Substitutions in a nanobody designed against a putative pterin-4-alpha-carbinolamine dehydratase

The target was a putative pterin-4-alpha-carbinolamine dehydratase from Planctomycetota.

Target sequence: MTPEAPEELHVKNCISCSGEVPPLKGTDLDRLHIQIPKWSIEDEHHLSRKWSFKNFIEALDFVNQVAVIAEAEGHHPDISFSWGWVEIRIFTHKIDGLTESDFILAAKIQRVTEGDGECR

Starting nanobody, numbered sequentially rather than by an antibody scheme: QVQLQESGGGSVQAGGSLRLSCVASGSIFSPLIMDWYRQAPGKQRELVAGINLLGDPKYGDFVKGRFTISRDNAKNTVYLQMDSLKPEDTAVYYCAALVLGLDGELVDYWGHGTQVTVSS

Predicted complex (target, then binder):
Amino acid sequence: MTPEAPEELHVKNCISCSGEVPPLKGTDLDRLHIQIPKWSIEDEHHLSRKWSFKNFIEALDFVNQVAVIAEAEGHHPDISFSWGWVEIRIFTHKIDGLTESDFILAAKIQRVTEGDGECR
Amino acid sequence: QVQLQESGGGSVQAGGSLRLSCVASGSIFSPLIMDWYRQAPGKQRELVAGINLLGDPKYGDFVKGRFTISRDNAKNTVYLQMDSLKPEDTAVYYCAALVLGLDGELVDYWGHGTQVTVSS
């Protein structure tokens, strides 16, 4: 018997958390992390990733693209940026921890710089 | 609505050089990926080069260091410098772009193509 592969995160939609869903821990985090390996999981609490850009305007352009994705998903990251860099942190504030929605958002955001891997 | 316009094609002797340009207009955001494809009559379209938002390039195997892709995000323009051209490089060259829409969807756009002809 082979285990079924998990659904790809980038095609799923974020789901509102009611605060009754416990934070993801341990092997649940590891399973989802496979699909977003360039993101760091910090203290089993938030996802983080930093990008470098040539200047402030390109960093801002990336931030605005992330904002569009976040609004479409109804799930919002903490964004810090300055001249030449953007850092994004994702967690579910209502439970002060990680849910599947955090991983879904991360997967969608990373497509901005990595694409979907499809040959056109 | 995003439109891609190629320029810089033409006829050149083997061993010569050409520089293709593609300007993306109507895009609110910098395109996530900009690519050059080519197609000769009776052949399948093939990737020549691509460049992501971070400026990371990729090249088709046949390029072998002869071509260089670059982008100028301020001008929404991608360039393909083609050196040491061979008759087998004769094809229509197409610009393609992957763009994030305001609804969060990724959309592919294609240019009309520019002819490159390399004579012996």

All structures and binding effects described here were inferred by computation, and none was observed experimentally.

The first design carried F29H in CDR1, where the binder's Phe29 lay against target residues Asn64, Gln65 and Val68. The predicted effect was neutral, and the starting sequence remained the running best. His29 kept only the Gln65 contact, while binder Asn52 settled against target Thr113. A smaller, more polar ring seemed an adequate stand-in on this partly polar helix.

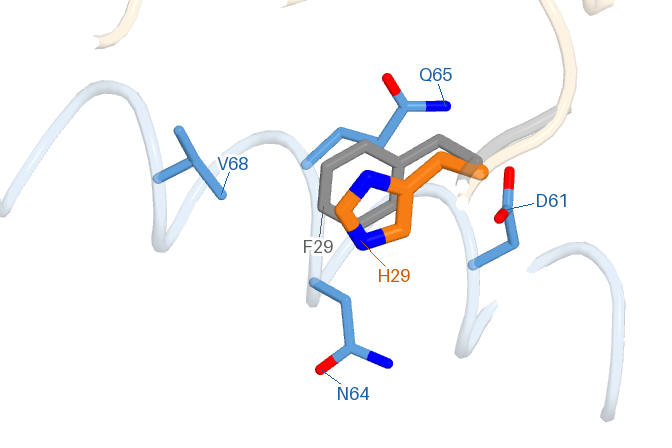
F29H beside target Asp61, Asn64, Gln65 and Val68, with the old side chain in gray, the new one in orange and target residues in blue. Each close-up shows one of several predicted models, with close polar atoms joined by dashes; only those that persist from model to model count as bonds in the text.

The second design combined L100F, G101L and L106S in CDR3. Leu100 had rested on target Gln65, Val68 and Ile69, Gly101 had grazed Val68, and Leu106 had leaned on Arg111. The predicted effect was strongly negative. Phe100 kept the same partners and Leu101 remained marginal, but Ser106 lost Arg111, and the backbone of binder Ser30 lost its hydrogen bond to Gln65. Either the bulkier ring or the loss of leucine's nonpolar surface at 106 could have contributed.

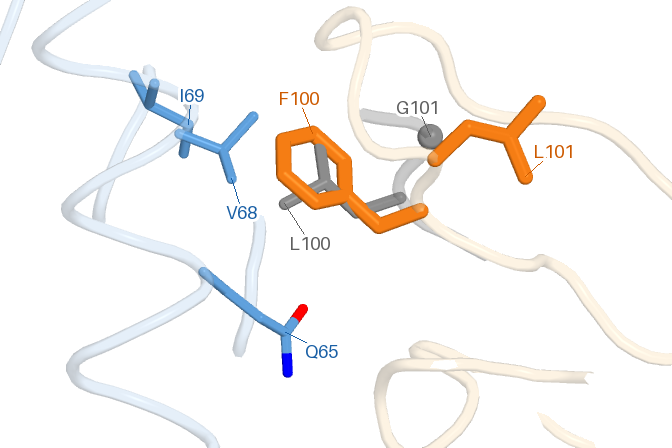
L100F and G101L with target Gln65, Val68 and Ile69.

L53A and L100H were tried next. Binder Leu53, in CDR2, lay just within reach of target Phe53, Asp61, Phe62, Gln65 and Val112, and Leu100 covered Gln65, Val68 and Ile69. Together they had a large negative predicted effect. The complex could not be modelled reliably, so no new contacts could be assigned. Giving up two leucines near nonpolar target residues was a plausible cause.

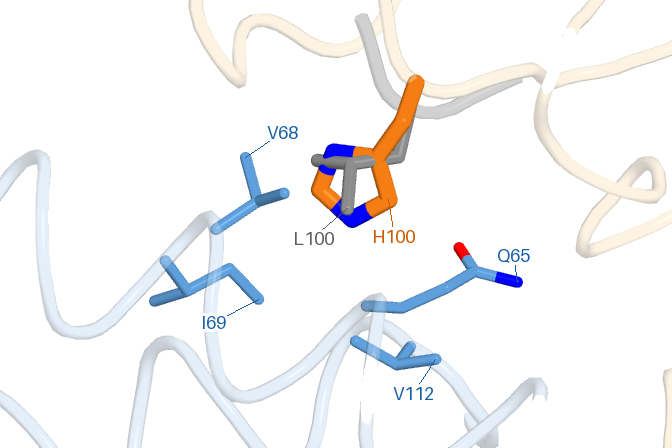
L100H, laid onto the earlier design's pose, with target Gln65, Val68, Ile69 and Val112.

The fourth design introduced L32N in CDR1 with G101R and E105S in CDR3. Leu32 had contacted target Val112, Gly101 had only brushed Val68, and Glu105 had no consistent partner. The predicted effect was positive, and this design became the running best. Asn32 stayed against Val112 and hydrogen-bonded to its backbone and to Gln65, while binder Leu53 gained contact with target Thr113. Arg101 and Ser105 formed no firm contacts. The new bonds may have helped, as might a more positive charge facing an acidic target, but no substitution was tested alone.

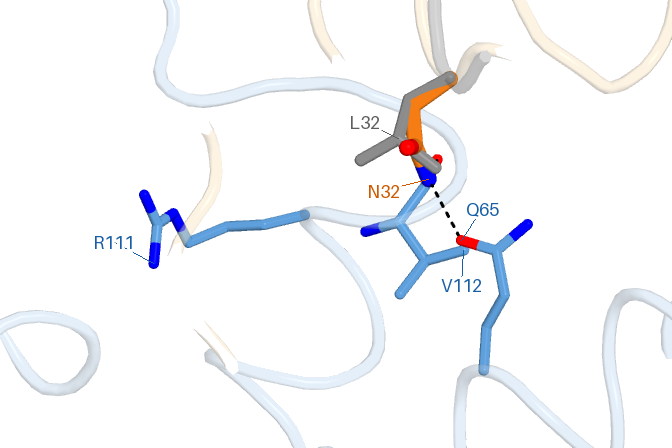
L32N with target Gln65, Arg111 and Val112.

L54V shortened a CDR2 residue that touched target Trp51, Phe53 and Thr113. Predicted binding was essentially unchanged, and the running best kept Leu54. Of those partners Val54 retained only Phe53, which the binder's Leu53 now also contacted. The neighboring leucine may have compensated for the shorter side chain.

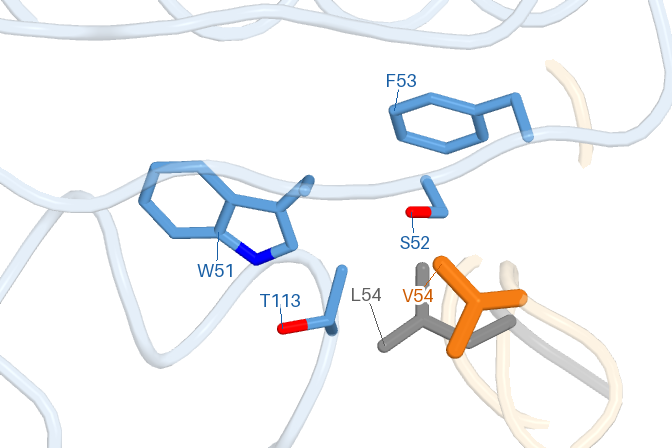
L54V with target Trp51, Ser52, Phe53 and Thr113.

The sixth design paired S30A with N32V in CDR1. The backbone of Ser30 had hydrogen-bonded to target Asp61 and Gln65, and Asn32 had bonded to Gln65 and the Val112 backbone while resting against Val112. The pair had a positive predicted effect and was carried into the running best. Ala30 preserved the backbone bonds, which required no serine hydroxyl. Val32 kept only the nonpolar contact with Val112. The asparagine's hydrogen bonds were thus dispensable, and a compact side chain may have mattered more, although the two substitutions were not separated.

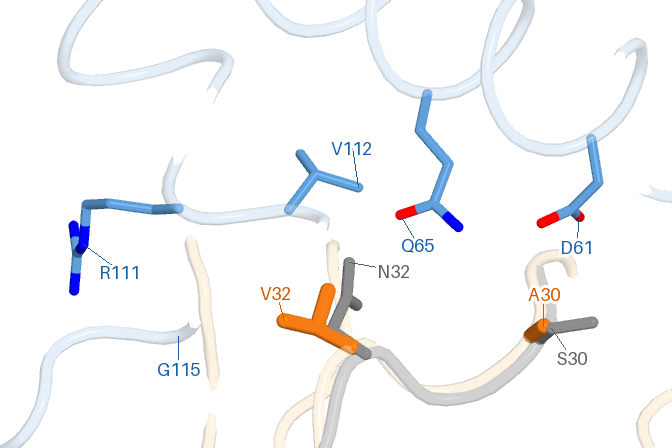
N32V and S30A with target Asp61, Gln65, Arg111, Val112 and Gly115.

L53W enlarged binder Leu53, which at this stage rested against target Thr113. The predicted effect was negative. Trp53 reached target Phe53, Phe62, Gln65 and Val112, and binder Leu54, Leu98 and Asp108 gained contacts, the last a salt bridge to target Arg111. However, Ala30 lost its backbone bonds to Asp61 and Gln65, and Leu54 left Trp51. The large indole probably made room for itself by shifting the binder, at a cost the new contacts did not repay.

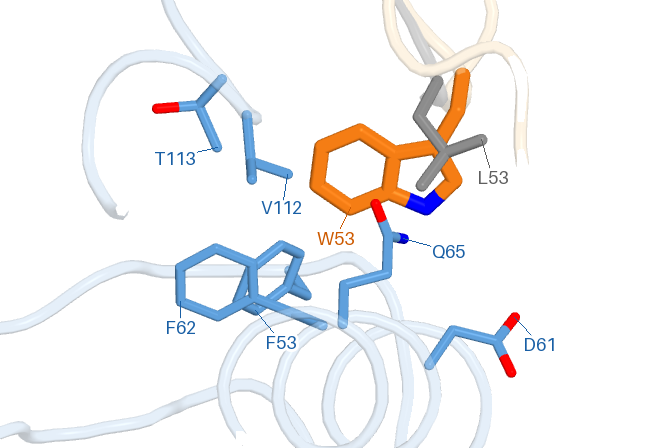
L53W, with the old binder laid onto the new pose, among target Phe53, Asp61, Phe62, Gln65, Val112 and Thr113.

The eighth design contained I28R and N52Y. Ile28, in CDR1, had skimmed target Asp61, while Asn52, in CDR2, had touched Thr113 and hydrogen-bonded to its backbone. A strongly negative effect was predicted. Arg28 formed no salt bridge with Asp61, and Tyr52 lay against target Glu114 without the Thr113 bond. Binder Tyr37, Arg45 and Asp108 also lost contacts with target Arg120, although Leu106 gained one with Val112. The tyrosine may have displaced the target's terminal segment, but a contribution from Arg28 could not be excluded.

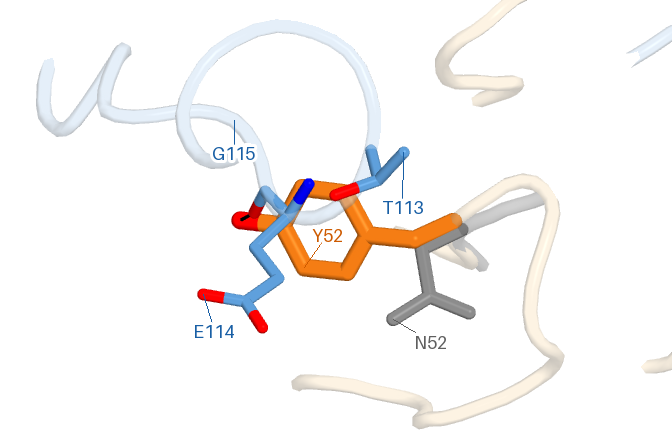
N52Y with target Thr113, Glu114 and Gly115.

L98P, R101E and D103I then altered three CDR3 residues with only glancing contacts: Leu98 with target Gly115, Asp116 and Arg120, Arg101 with Val68, and Asp103 with Ala72. Their joint predicted effect was negative and large. No dependable binding arrangement emerged. Proline restricts the backbone and lacks an amide hydrogen, so it may have distorted the base of the loop, though the other substitutions could also have been responsible.

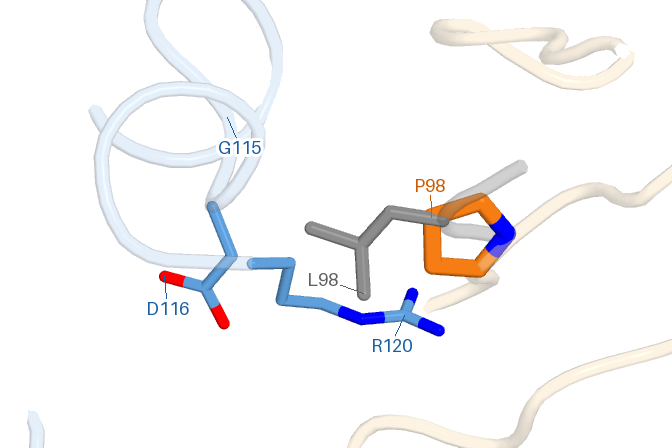
L98P with target Gly115, Asp116 and Arg120.

The tenth design joined F29S to N52M. Phe29 had covered target Asn64, Gln65 and Val68, and Asn52 had supplied the hydrogen bond to the Thr113 backbone. Here the predicted effect was strongly negative. The binder's placement was too uncertain to read contacts from. Serine offers little surface and methionine cannot reproduce an amide's hydrogen bonding, so two separate attachment points were probably compromised.

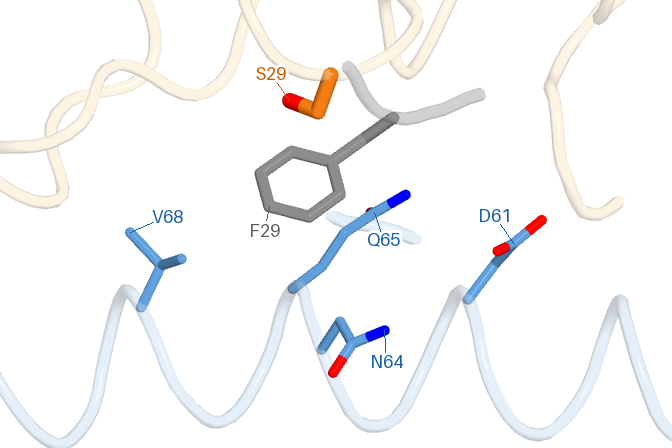
F29S with target Asp61, Asn64, Gln65 and Val68.

F29A, made alone, removed the ring that lay across target Asn64, Gln65 and Val68. This had a large negative predicted effect. Ala29 only grazed Asp61 and Gln65. Binder Asn52 moved its hydrogen bond from the backbone of target Thr113 to that of Glu114, Leu53 met Gln65, and framework Asn73 lost its bond to target Glu58. Since histidine had been tolerated earlier, a ring at 29 appeared to help seat the whole binder.

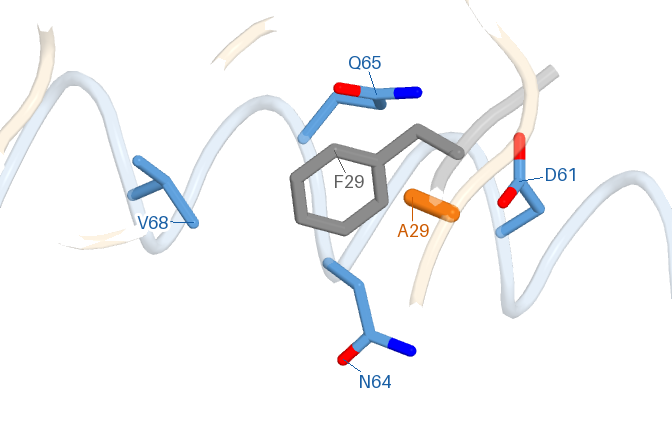
F29A with target Asp61, Asn64, Gln65 and Val68.

The twelfth design trimmed a CDR1 side chain with I28V, where Ile28 had made only fleeting contact with target Asp61. The predicted effect was negligible, and Ile28 was retained. Val28 had no consistent partner, as suited a position at the edge of the interface.

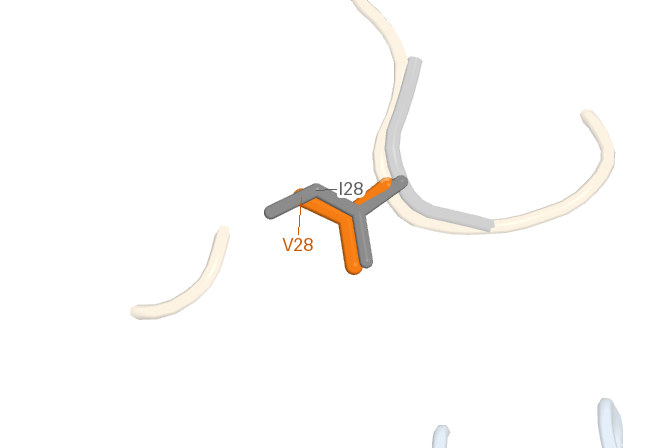
I28V, with no target residue close enough to be drawn.

G104A added a methyl group in CDR3, where Gly104 lay loosely beside target Val68 and Ala72. The effect on predicted binding was positive, making this design the running best. Ala104 lightly touched the same residues and also Ile69. Such faint contacts did not fully explain the gain. The methyl may have complemented this nonpolar stretch of helix, or replacing glycine may have stiffened the loop.

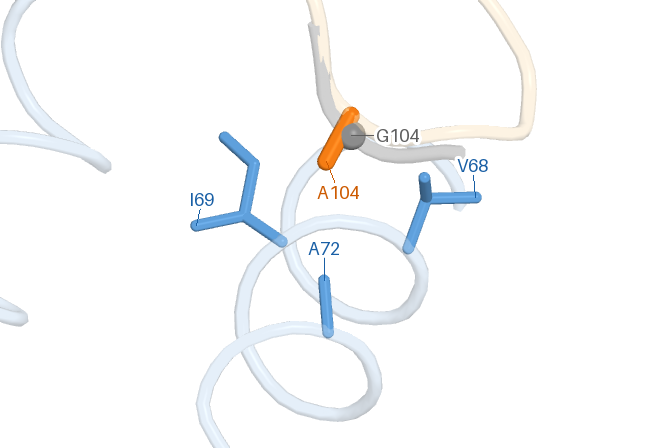
G104A with target Val68, Ile69 and Ala72.

The fourteenth design combined L53I and L100Y. In the running best, binder Leu53 contacted target Phe53 and Thr113, and Leu100 contacted Gln65, Val68 and Ile69. A negative effect was predicted. Ile53 kept only Thr113, and Tyr100 traded Gln65 and Val68 for Val112 while retaining Ile69. Binder Ala104 moved closer to Val68, but Leu54 lost target Trp51. Both replacements seemed to fit less closely than leucine, and their separate costs were unknown.

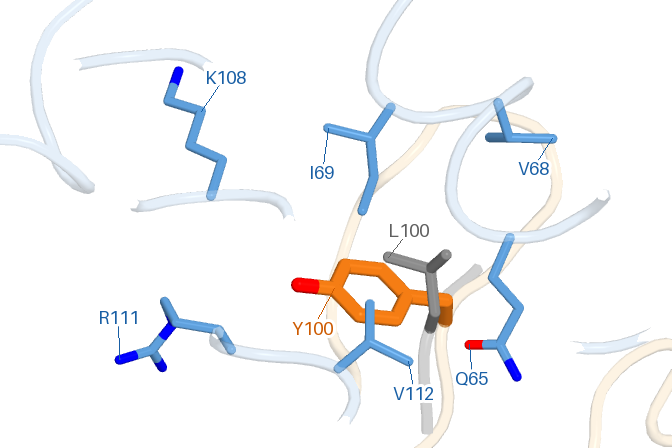
L100Y with target Gln65, Val68, Ile69, Lys108, Arg111 and Val112.

F29R placed a long, charged side chain where Phe29 met target Asn64, Gln65 and Val68. Its predicted effect was strongly negative. Arg29 touched Asn64 and hydrogen-bonded to Gln65 but did not contact Val68. Elsewhere, binder Leu53 lost target Thr113 and Tyr37 gained Cys119. Histidine had also lacked the Val68 contact, so the likelier problem was the exchange of a compact ring for a flexible cation that is costly to remove from water.

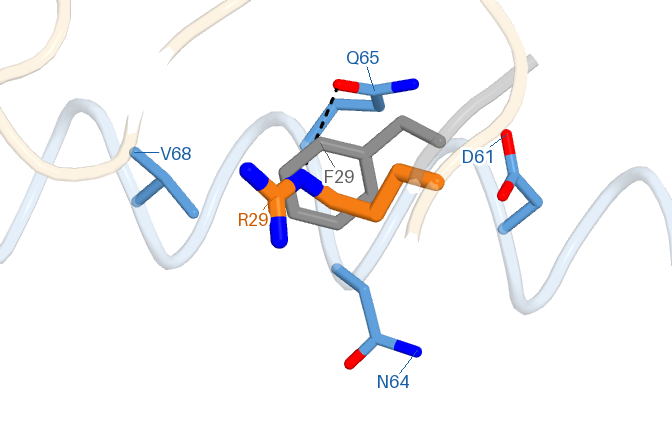
F29R with target Asp61, Asn64, Gln65 and Val68.

L98F and D108W changed the two ends of CDR3. Leu98 had lain against target Gly115, and Asp108 had contacted Arg120 and formed a salt bridge with it. The predicted effect of the pair was large and negative. Modelling gave no trustworthy complex. Tryptophan could not supply the aspartate's charge, and two added aromatic side chains may have crowded the site holding Arg120.

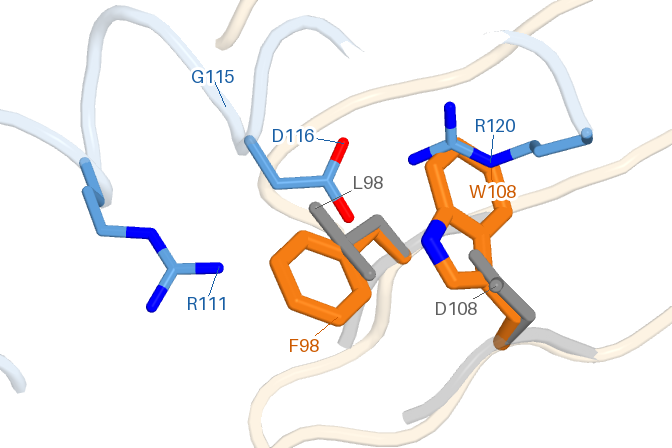
D108W and L98F, laid onto the earlier design's pose, with target Arg111, Gly115, Asp116 and Arg120.

The seventeenth design carried L53G and L100W, replacing the leucine against target Phe53 and Thr113 and the leucine against Gln65, Val68 and Ile69. A strongly negative effect was predicted. The binding position could not be established. Glycine presumably left a gap at one site while tryptophan overfilled the other, though either alone might have accounted for the result.

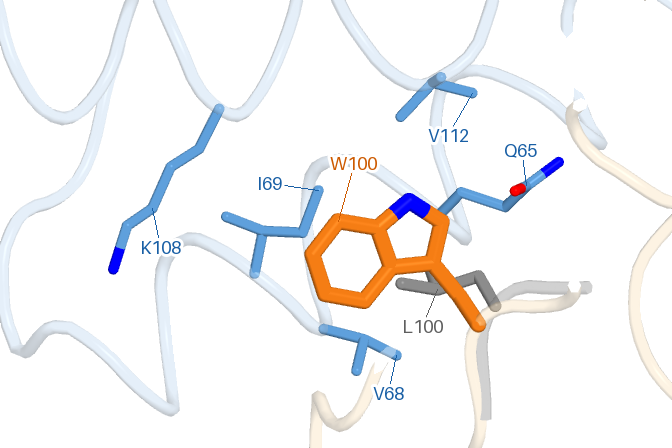
L100W with target Gln65, Val68, Ile69, Lys108 and Val112.

The best design overall was therefore the thirteenth, which carried S30A, L32V, G101R, G104A and E105S relative to the start. Its interface was modelled with confidence, and the cumulative predicted effect on binding was strongly positive.

Final sequence: QVQLQESGGGSVQAGGSLRLSCVASGSIFAPVIMDWYRQAPGKQRELVAGINLLGDPKYGDFVKGRFTISRDNAKNTVYLQMDSLKPEDTAVYYCAALVLRLDASLVDYWGHGTQVTVSS

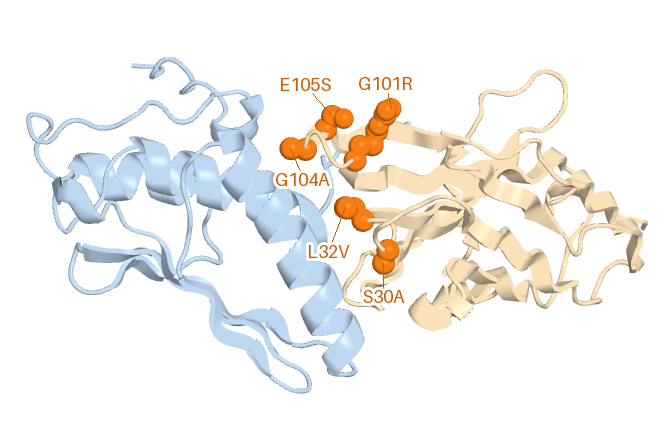
The final complex, with the target in pale blue, the binder in pale orange and side chains that differ from the start as orange spheres.

Taken together, the predictions favored a binder that covered the target helix around Gln65, Val68 and Ile69 with a ring at position 29 (phenylalanine or histidine), leucine at 100 and alanine at 104, while the backbone at 30 bonded to Asp61 and Gln65. Along the target's Arg111 to Gly115 stretch, the favored design placed valine at 32 against Val112, leucines at 106 and 98 against Arg111 and Gly115, and asparagine at 52 bonded to the Thr113 backbone. Aliphatic residues at 53 and 54 met target Phe53, with leucine preferred at 53 and valine tolerated at 54. Target Arg120 was held by salt bridges from binder Asp35 and Asp108 and by framework Tyr37, Arg45 and Trp110, although none of these was varied alone.

The predictions disfavored alanine or arginine at 29 and tryptophan at 53. They also disfavored designs with an aromatic residue at 100, a bulkier residue at 52, a much smaller one at 53, or replacements for Leu98, Leu106 or Asp108, though these were tested only in combinations. In general, modest substitutions that preserved the existing hydrogen bonds of the starting interface fared better in the models than added bulk.